The binder covered a largely hydrophobic surface of a clostridial 3-deoxy-manno-octulosonate cytidylyltransferase, where a helix, its neighboring loops and the N-terminal strand lay side by side. The starting design, a 91-residue minibinder, met this surface with two helices, a long loop and a short C-terminal strand. All structures and binding effects described here were computed rather than measured, and they may be mistaken.

Target sequence: MKIIGVIPARYSSSRLPGKPLADIFGKPMIWRVYQQVSQVKSFDEIYVATDDDRIEAVCKQYHMPVLMTGRDTPNHIHRVVVSNSL

Starting design: SESEIFFKVYREIRKAAKKLLNDFKELLPLPKNDESKEILKIIIADEEENYDESEKSKPDFYFDDDNGGSDSSSDSTYVIVFSFARLMFAD

Structure prediction before any mutation:
């Protein structure tokens, strides 16, 4: 049995645009979220799911696996994420 | 047994979300400039609201269809989409 965690992240939010990229003590918020989600022992793999190129670029900079919703990757994880998240 | 896995993972996620929130609160006195403090205050307020609301919103739970194999029996794969939108990136 394999359990995969997905963190949906969008650039536009109602209260703080660009919130996933907000700097918190030298690191973007999405990085701090990813670090805490990584503490969850039940996850075998963890991905950030986003439709925004800026968030993708930050995920790549920090070596966080990322899936681009609405752009492509034809795998079962992408299919589930696109159907039910972004 | 799927519901047992779901509640175990859900509890672990809520614990991680609470720890993150506490870590942000411990960081609040440290920034040297007012803009960084105000951004962090907004984030803390959002995350507290999202954390309180998340008791009503459970993570989504999806199966990969490969568990109906023919000969080679195998590992089942569960893809669990955890919508942290209400915890971290609420609209």
């Amino acid at each position: 049995m394999k359990i995969i965690g997905v963190i949906p992240a969008r650039y536009s939010s109602s209260r703080l645009p660009g919130k996933p990229l907000a700097d918190i003590f030298g690191k973007p918020m999405i990085w701090r979220v990813y670090q805490q989600v990584s503490q969850v022992k039940s996850f075998d793999e963890i991905y950030v799911a986003t439709d925004d190129d800026r968030i993708e670029a930050v995920c790549k900079q920090y070596h966080m696996p990322v899936l681009m919703t609405g752009r492509d990757t034809p795998n079962h994880i992408h299919r589930v994420v696109v159907s039910n998240s972004l | 047994s799927e519901s047992e896995i779901f509640f175990k993972v859900y509890r672990e996620i809520r614990k991680a979300a609470k720890k993150l929130l506490n870590d942000f609160k411990e960081l609040l006195p440290l920034p040297k400039n007012d803009e960084s403090k105000e951004i962090l205050k907004i984030i803390i307020a959002d995350e507290e609201e999202n954390y309180d609301e998340s008791e009503k919103s459970k993570p989504d739970f999806y199966f990969d269809d490969d568990n109906g194999g023919s000969d080679s029996s195998s590992d089942s794969t569960y893809v669990i989409v955890f919508s942290f939108a209400r915890l971290m990136f609420a609209d």

Every substitution was made in the binder, and each trial was compared with the baseline, the best design up to that point.

## Trial 1: positions 31, 62 and 81

Pro31Glu, Tyr62Glu and Val81Asp changed binder loops. Pro31 had rested on the target's Phe25, Tyr62 had touched its Val80 and hydrogen-bonded to its Asn84, and Val81 had grazed its Val6 and Val80.

The calculation favored the trio, which became the baseline. Glu31 stayed on target Phe25, Glu62 came free, and Asp81 met target Ser85. The binder also resettled: its Ser76 lost a backbone hydrogen bond to target Lys2, while its Arg86 gained one to target Val6. This new strand pairing may explain the gain, but no single substitution could be credited.

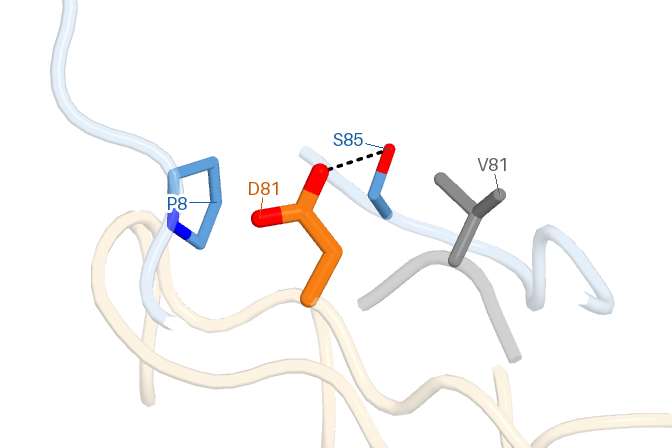
Val81Asp near target Pro8 and Ser85, with the old binder laid onto the new pose, the old side chain gray, the new one orange and target residues blue. These views use one predicted model apiece and draw its polar contacts as dashes; the description keeps to bonds found in a majority of the models.

## Trial 2: positions 24, 42 and 46

Phe24Met replaced a first-helix ring lying against the target's Ile24, Met29 and Arg32. In the second helix, Ile42Val shortened a side chain touching target Leu16, and Asp46Asn neutralized salt bridges to target Arg15 and Lys19.

The calculation showed no clear preference, so the baseline stayed. Met24 reached only target Met29, Val42 lost contact, and Asn46 hydrogen-bonded to target Lys19. New contacts from binder Phe6 and Tyr10 in a shifted pose may have offset the losses.

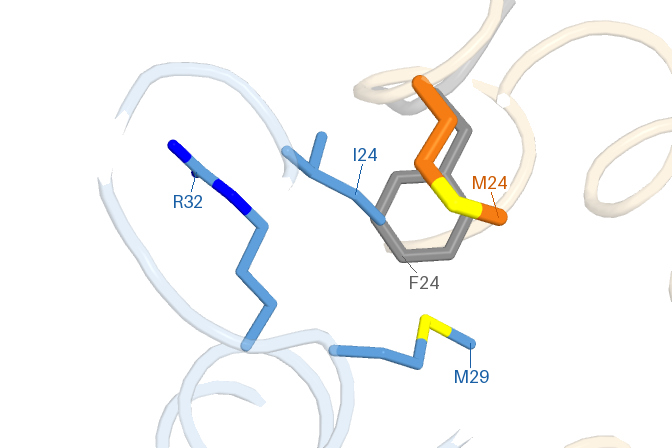
Phe24Met with target Ile24, Met29 and Arg32.

## Trial 3: positions 12, 43 and 86

The substitutions were Glu12Tyr, Ile43Ala and Arg86Tyr. In the first helix, Glu12 had touched target Val40 and hydrogen-bonded to target Ser42. In the second, Ile43 had leaned on the target's Leu16, Lys19 and Met29. Arg86, in the strand, had contacted target Val6 and Pro8.

This design was expected to be a much weaker binder and was dropped. The pose moved, though Tyr86 preserved the old strand contacts. Tyr12 lost the hydrogen bond and Ala43 reached only target Met29, so the missing polar anchor and reduced hydrophobic packing were the likelier causes.

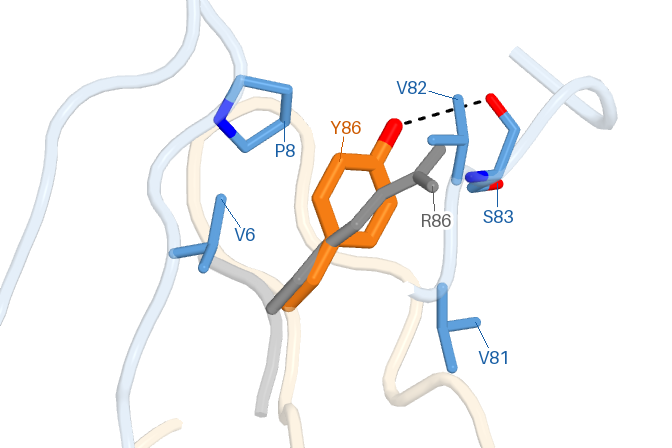
Arg86Tyr with target Val6, Pro8, Val81, Val82 and Ser83.

## Trial 4: positions 8, 20 and 89

Lys8Arg and Leu20Phe altered the first helix, where Lys8 had skimmed target Ser42 and Leu20 had nestled against the target's Arg32, Val33 and Gln36. Phe89Ile altered a strand residue lying on target Met1 and Ile3.

The set was strongly disfavored by the calculation and discarded. Arg8 and Ile89 kept the same partners. Phe20 additionally reached target Met29, but binder Phe24 lost that contact, binder Asp23 lost its hydrogen bond to target Gln36, and binder Leu30 left target Phe25. The larger ring probably crowded its neighbors along the helix.

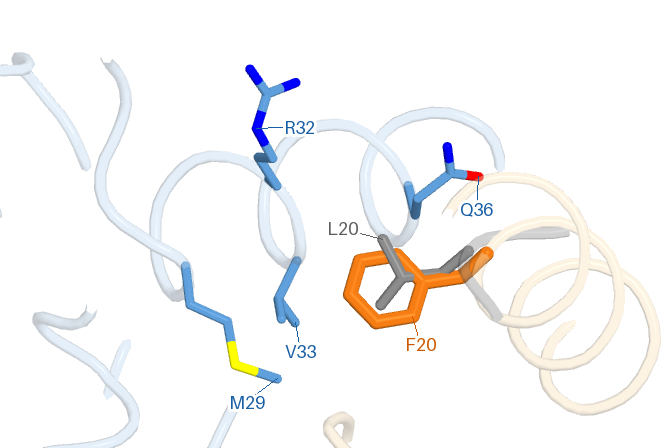
Leu20Phe with target Met29, Arg32, Val33 and Gln36.

## Trial 5: positions 12, 62 and 81

Glu12Gln, Glu62Gln and Asp81Asn turned acids into amides. Glu12 had engaged target Val40 and Ser42, loop residue Glu62 had no lasting partner, and Asp81 had touched target Ser85.

Predicted binding was essentially unchanged, and the baseline held. Gln12 kept both partners and added a hydrogen bond to the backbone of target Ser42. Gln62 stayed free and Asn81 only brushed target Asn84. Position 12 apparently had more use for a flexible hydrogen-bonding group than for a charge.

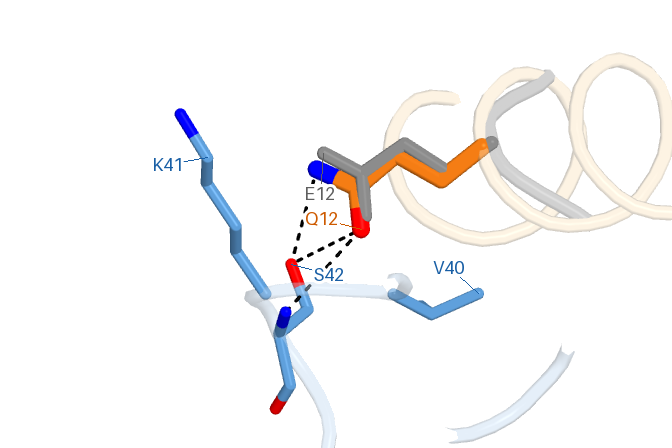
Glu12Gln with target Val40, Lys41 and Ser42.

## Trial 6: positions 16, 27 and 62

In the first helix, Ala16Ile enlarged a residue just within reach of target Gln36 and Val40, and Leu27Ala trimmed one resting on target Phe25. Glu62Ile changed the unengaged loop position.

A weaker binder was expected, so these were not kept. Ile16 pressed against both target neighbors, Ala27 still touched target Phe25, and Ile62 found no partner. As the pose moved, binder Leu20 and Phe24 left target Arg32, and binder Asp23 lost its hydrogen bond. Either a rigid, branched side chain at 16 or thinner packing at 27 could have unsettled the helix.

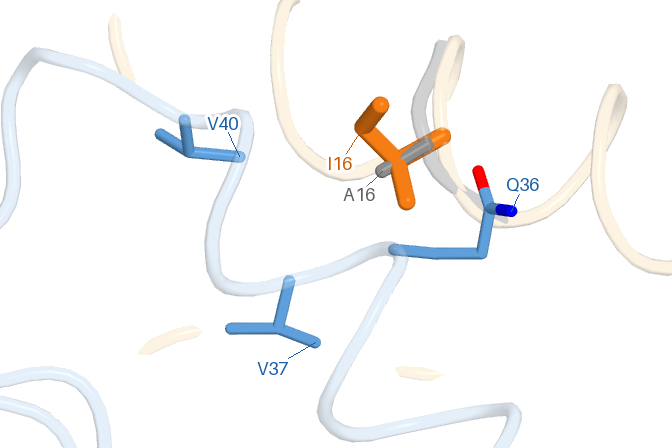
Ala16Ile with target Gln36, Val37 and Val40.

## Trial 7: positions 16, 64 and 87

Ala16Glu revisited the site facing target Gln36 and Val40. Asp64Asn changed a loop residue grazing target Val81, and Leu87Arg replaced a strand residue set against target Ile3 and Phe43.

The calculation rated this level with the baseline, which remained. Glu16 hydrogen-bonded to target Gln36 and touched target Gln39 and Val40, suggesting room for a long polar side chain. Asn64 and Arg87 made no lasting contact, and binder Asp23 lost its hydrogen bond. In the shifted pose, binder Ile80 replaced Arg86 in pairing with target Val6, so gains and losses may have canceled.

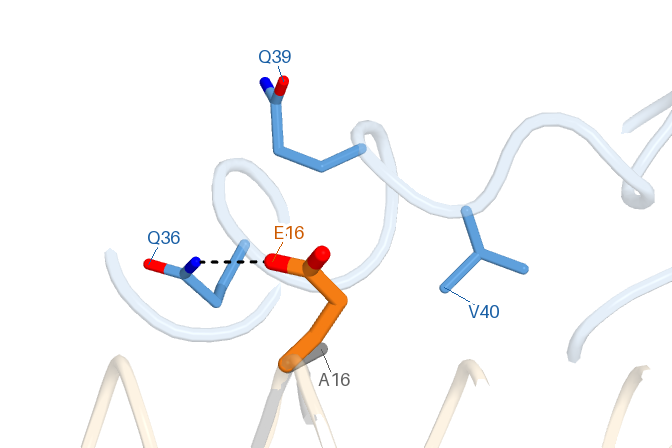
Ala16Glu with target Gln36, Gln39 and Val40.

## Trial 8: positions 30, 62 and 80

Leu30Phe placed a ring where the first helix touched target Phe25. Glu62Ser and Ile80Leu changed loop residues that stood clear of the target.

Neither stronger nor weaker binding was expected, and nothing was carried forward. Phe30 remained against target Phe25, Ser62 stayed free, and Leu80 skimmed target Val81, while binder Asp91 left target His78. An aromatic pair seemed to offer little beyond what leucine supplied.

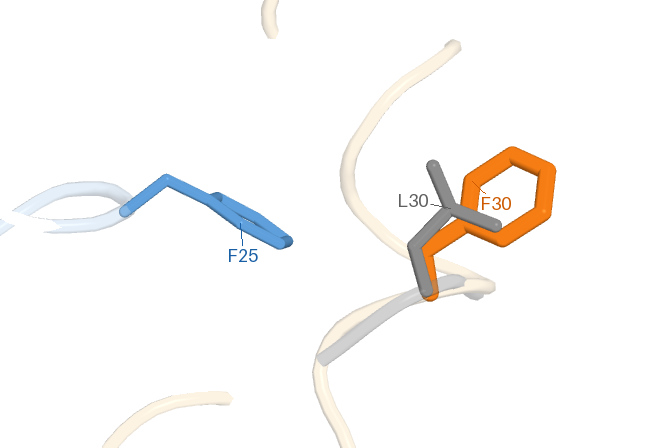
Leu30Phe with target Phe25.

## Trial 9: positions 79, 90 and 91

Val79Ile changed a loop residue that touched target Val80 and shared a backbone hydrogen bond with target Val81. Ala90Phe changed a strand residue paired with target Lys2, and Asp91Asn altered the terminal residue, hydrogen-bonded to target His78.

The result was a computed tie, leaving the baseline in place. Phe90 kept the pairing and reached target Ile4 and Ile77, although binder Met88 lost its side-chain contact with that Ile4. Ile79 and Asn91 made only glancing contacts. The ring's packing may merely have replaced what was lost.

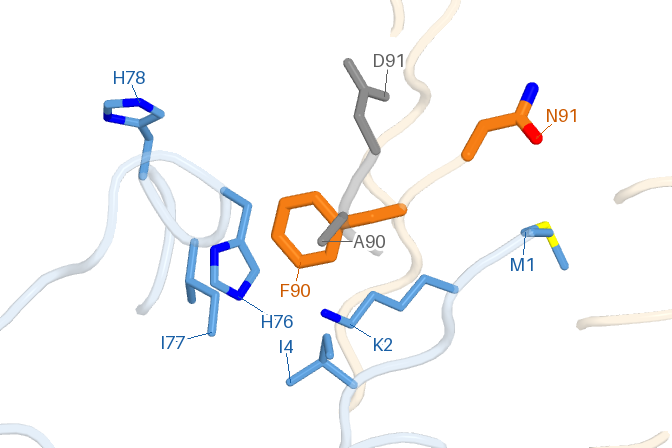
Ala90Phe and Asp91Asn with target Met1, Lys2, Ile4, His76, Ile77 and His78.

## Trial 10: positions 64, 87 and 88

Asp64Ser changed the loop residue near target Val81, while Leu87Tyr and Met88Leu changed the strand. Leu87 had touched target Ile3 and Phe43. Met88 had paired with target Ile4 and lain among its Val6, Ile77 and Val80.

The calculation neither favored nor disfavored the set, and it was left behind. Ser64 was unengaged, Tyr87 retained only target Phe43, and Leu88 kept everything except target Ile77. Preserved backbone pairing probably made these hydrophobic exchanges tolerable.

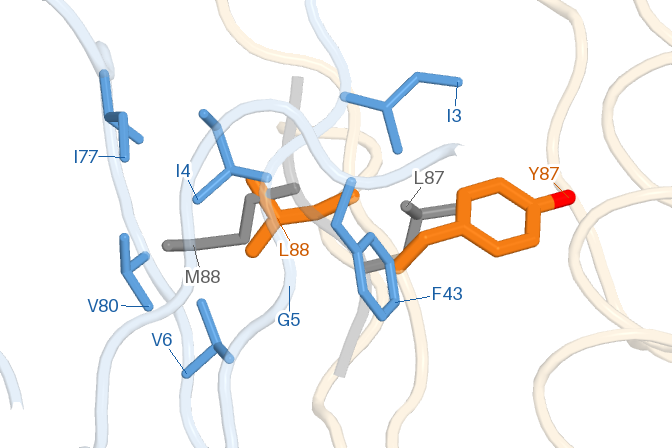
Met88Leu and Leu87Tyr with target Ile3, Ile4, Gly5, Val6, Phe43, Ile77 and Val80.

## Trial 11: positions 86, 88 and 90

Arg86Lys, Met88Ile and Ala90Val changed the strand residues whose backbones paired with target Val6, Ile4 and Lys2, respectively.

Expected binding stayed about the same, as did the baseline. The pose shifted, yet the pairing survived. Lys86 lay against target Pro8, Val80 and Asn84, Ile88 against target Val6, Ile77 and Val80, and Val90 against target His76. Because main-chain atoms made the hydrogen bonds, the exact side chains likely mattered less.

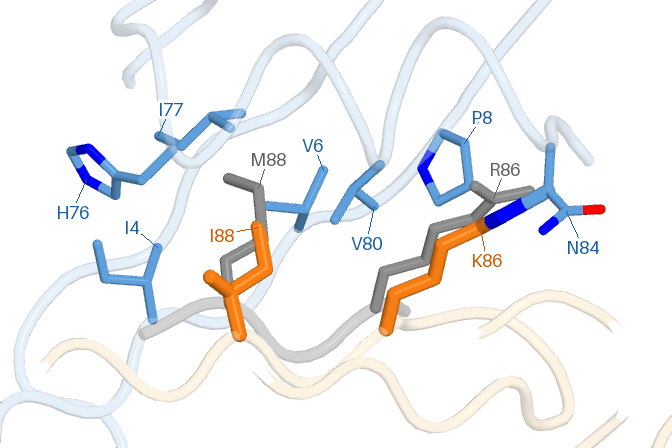
Arg86Lys and Met88Ile with target Ile4, Val6, Pro8, His76, Ile77, Val80 and Asn84.

## Trial 12: positions 46, 64 and 77

Asp46Leu removed the second-helix acid bridging target Arg15 and Lys19. In the loop, Asp64Phe replaced a residue grazing target Val81, and Thr77Asp replaced one hydrogen-bonded to the backbone of target Arg79.

The calculation found little difference, and the baseline was retained. Leu46 still leaned on target Arg15, Phe64 met target Arg79, and Asp77 came away. As in trial 2, the salt bridges from position 46 looked dispensable, perhaps because water competes for such charges.

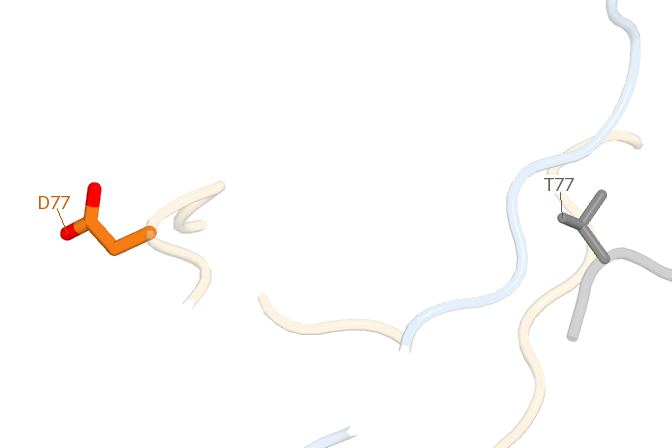
Thr77Asp, with the old binder laid onto the new pose and no target residue near enough to draw.

## Trial 13: positions 58, 84 and 89

Lys58Ala changed a free loop residue, Phe84Tyr added a hydroxyl to a loop ring on target Val33 and Val37, and Phe89Met replaced the strand ring on target Met1 and Ile3.

This design was expected to bind much like the baseline and was not adopted. In a shifted pose, Tyr84 only skimmed target Ser83, Asn84 and Ser85, Ala58 and Met89 had no lasting partner, and binder Arg86 lost its pairing. The contacts did not explain why these losses cost so little.

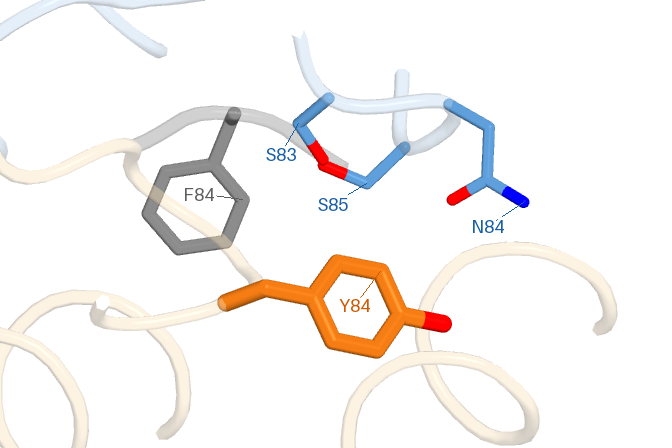
Phe84Tyr near target Ser83, Asn84 and Ser85, with the old binder laid onto the new pose.

## Trial 14: positions 79, 82 and 89

Val79Gln replaced the loop residue engaging target Val80 and Val81, Phe82Ala removed a loop ring with no lasting target contact, and Phe89Ile again changed the strand beside target Met1 and Ile3.

A stronger binder was expected, and it became the baseline. The pose shifted, with Gln79 grazing target Arg10, Ala82 free, and Ile89 touching only target Met1. These sparser contacts did not explain the gain, though shedding hydrophobic bulk may have helped the loop settle. Since Phe89Ile also appeared in trial 4, this result strengthened the suspicion of Leu20Phe there.

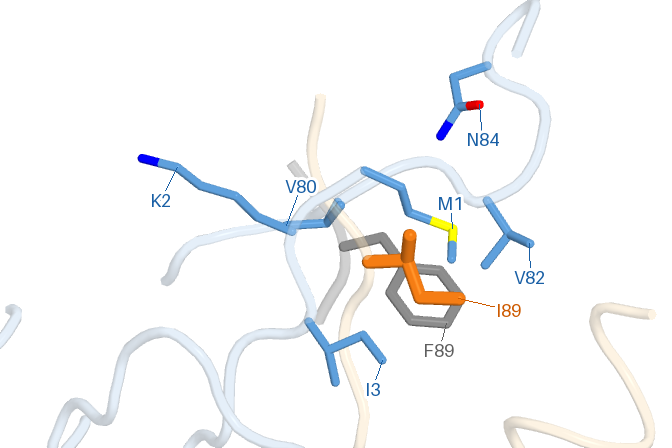
Phe89Ile with target Met1, Lys2, Ile3, Val80, Val82 and Asn84.

## Trial 15: positions 70, 87 and 88

Ser70Val changed a free loop residue. Leu87Val and Met88Ile put beta-branched residues in the strand, where Leu87 had touched target Ile3 and Met88 had covered target Val6 and Val80.

No real change emerged from the calculation, so the baseline stood. Val70 stayed free, Val87 met target Phe43, and Ile88 kept only its backbone bond to target Ile4. The pose moved and binder Asp23 lost its hydrogen bond. Again the strand seemed tolerant of different hydrophobic side chains.

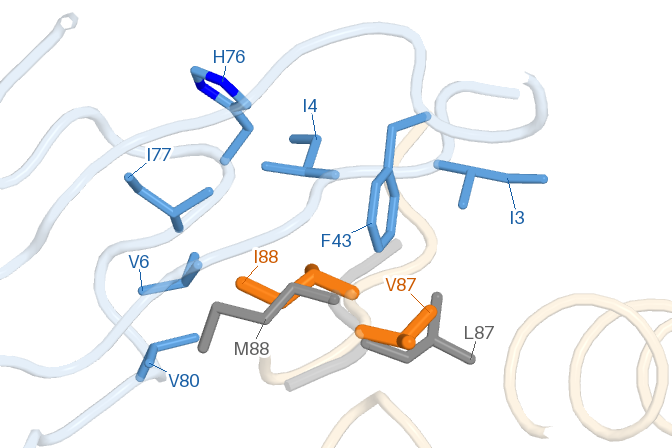
Met88Ile and Leu87Val with target Ile3, Ile4, Val6, Phe43, His76, Ile77 and Val80.

## Trial 16: positions 13, 40 and 84

Ile13Asn made a first-helix residue on target Phe43 polar. Leu40Ile reshaped a second-helix contact with target Ile24, and Phe84Leu replaced the loop ring on target Val37.

The calculation disfavored this combination, and it was rejected. The binder shifted, and each new side chain lost its predecessor's firm contact. Asn13, now merely grazing target Val40, was a plausible cause because an amide is a poor match for a phenyl ring. Position 84 had left the same patch without penalty in trial 13, though on an earlier baseline.

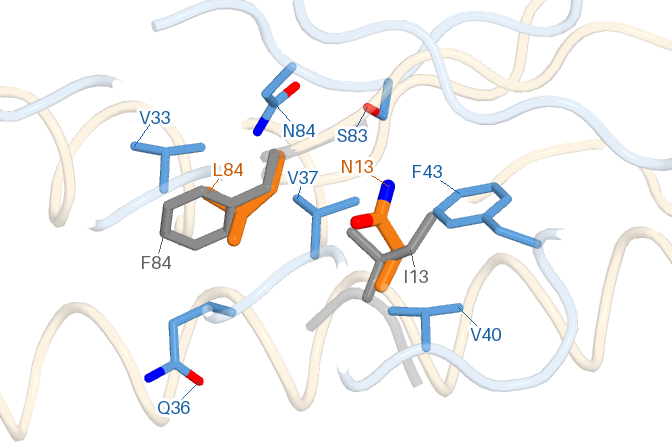
Phe84Leu and Ile13Asn with target Val33, Gln36, Val37, Val40, Phe43, Ser83 and Asn84.

## Trial 17: positions 19, 24 and 45

Lys19Asp reversed a first-helix charge beside target Gln36, and Phe24Tyr modified the ring on the target's Ile24, Met29 and Arg32. Ala45Tyr enlarged a second-helix residue just short of target Arg15.

Predicted binding hardly moved, and the baseline was kept. In a shifted pose, Asp19 only grazed target Gln36 and Tyr24 retained just target Ile24. Tyr45 lay against target Arg15, a pairing that suits aromatic rings and may have compensated.

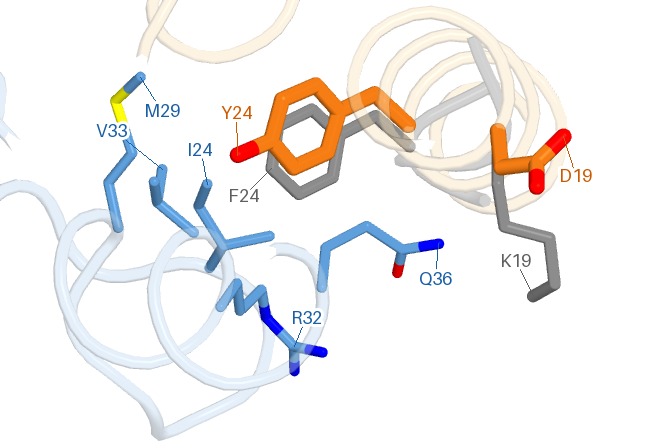
Phe24Tyr and Lys19Asp with target Ile24, Met29, Arg32, Val33 and Gln36.

## The final design

The best design came from trial 14 and carried Pro31Glu, Tyr62Glu, Val79Gln, Val81Asp, Phe82Ala and Phe89Ile. It was expected to be a much stronger binder than the starting design, and its interface was modelled with confidence.

Final design: SESEIFFKVYREIRKAAKKLLNDFKELLPLEKNDESKEILKIIIADEEENYDESEKSKPDFEFDDDNGGSDSSSDSTYQIDASFARLMIAD

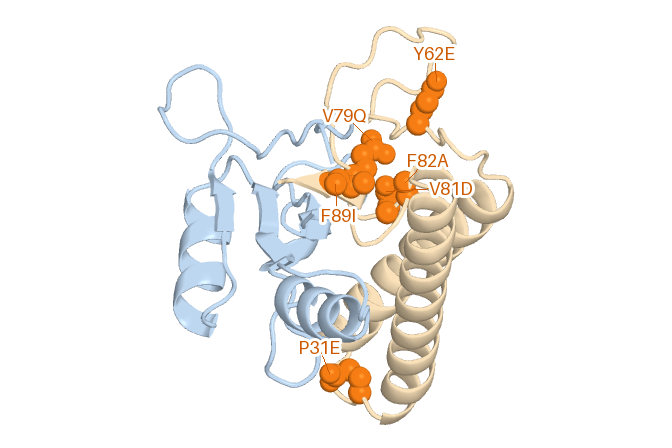
The whole final complex, with the target pale blue, the binder pale orange and side chains that differ from the start as orange spheres.

## What the target wanted

Because substitutions always came in groups, these preferences were inferred. The predictions favored hydrophobic side chains of the original size on the binder helices: Ile13 on target Phe43, Leu20 against target Arg32, Val33 and Gln36, Leu27 on target Phe25, and Ile43 against target Leu16 and Met29. Binder position 12 suited glutamate or glutamine, both able to hydrogen-bond to target Ser42. Position 24 tolerated phenylalanine, methionine or tyrosine, and the charge at 46 appeared optional.

The favored designs also paired the backbones of binder residues 86, 88 and 90 with target Val6, Ile4 and Lys2, an arrangement that tolerated varied side chains. Both gains came with polar or smaller residues replacing hydrophobic ones in the binder's long loop.

The changes to avoid, on these predictions, were above all a ring at binder position 20 and the combination of tyrosine at 12 with alanine at 43. Asparagine at 13, and isoleucine at 16 together with alanine at 27, belonged to less severely disfavored designs.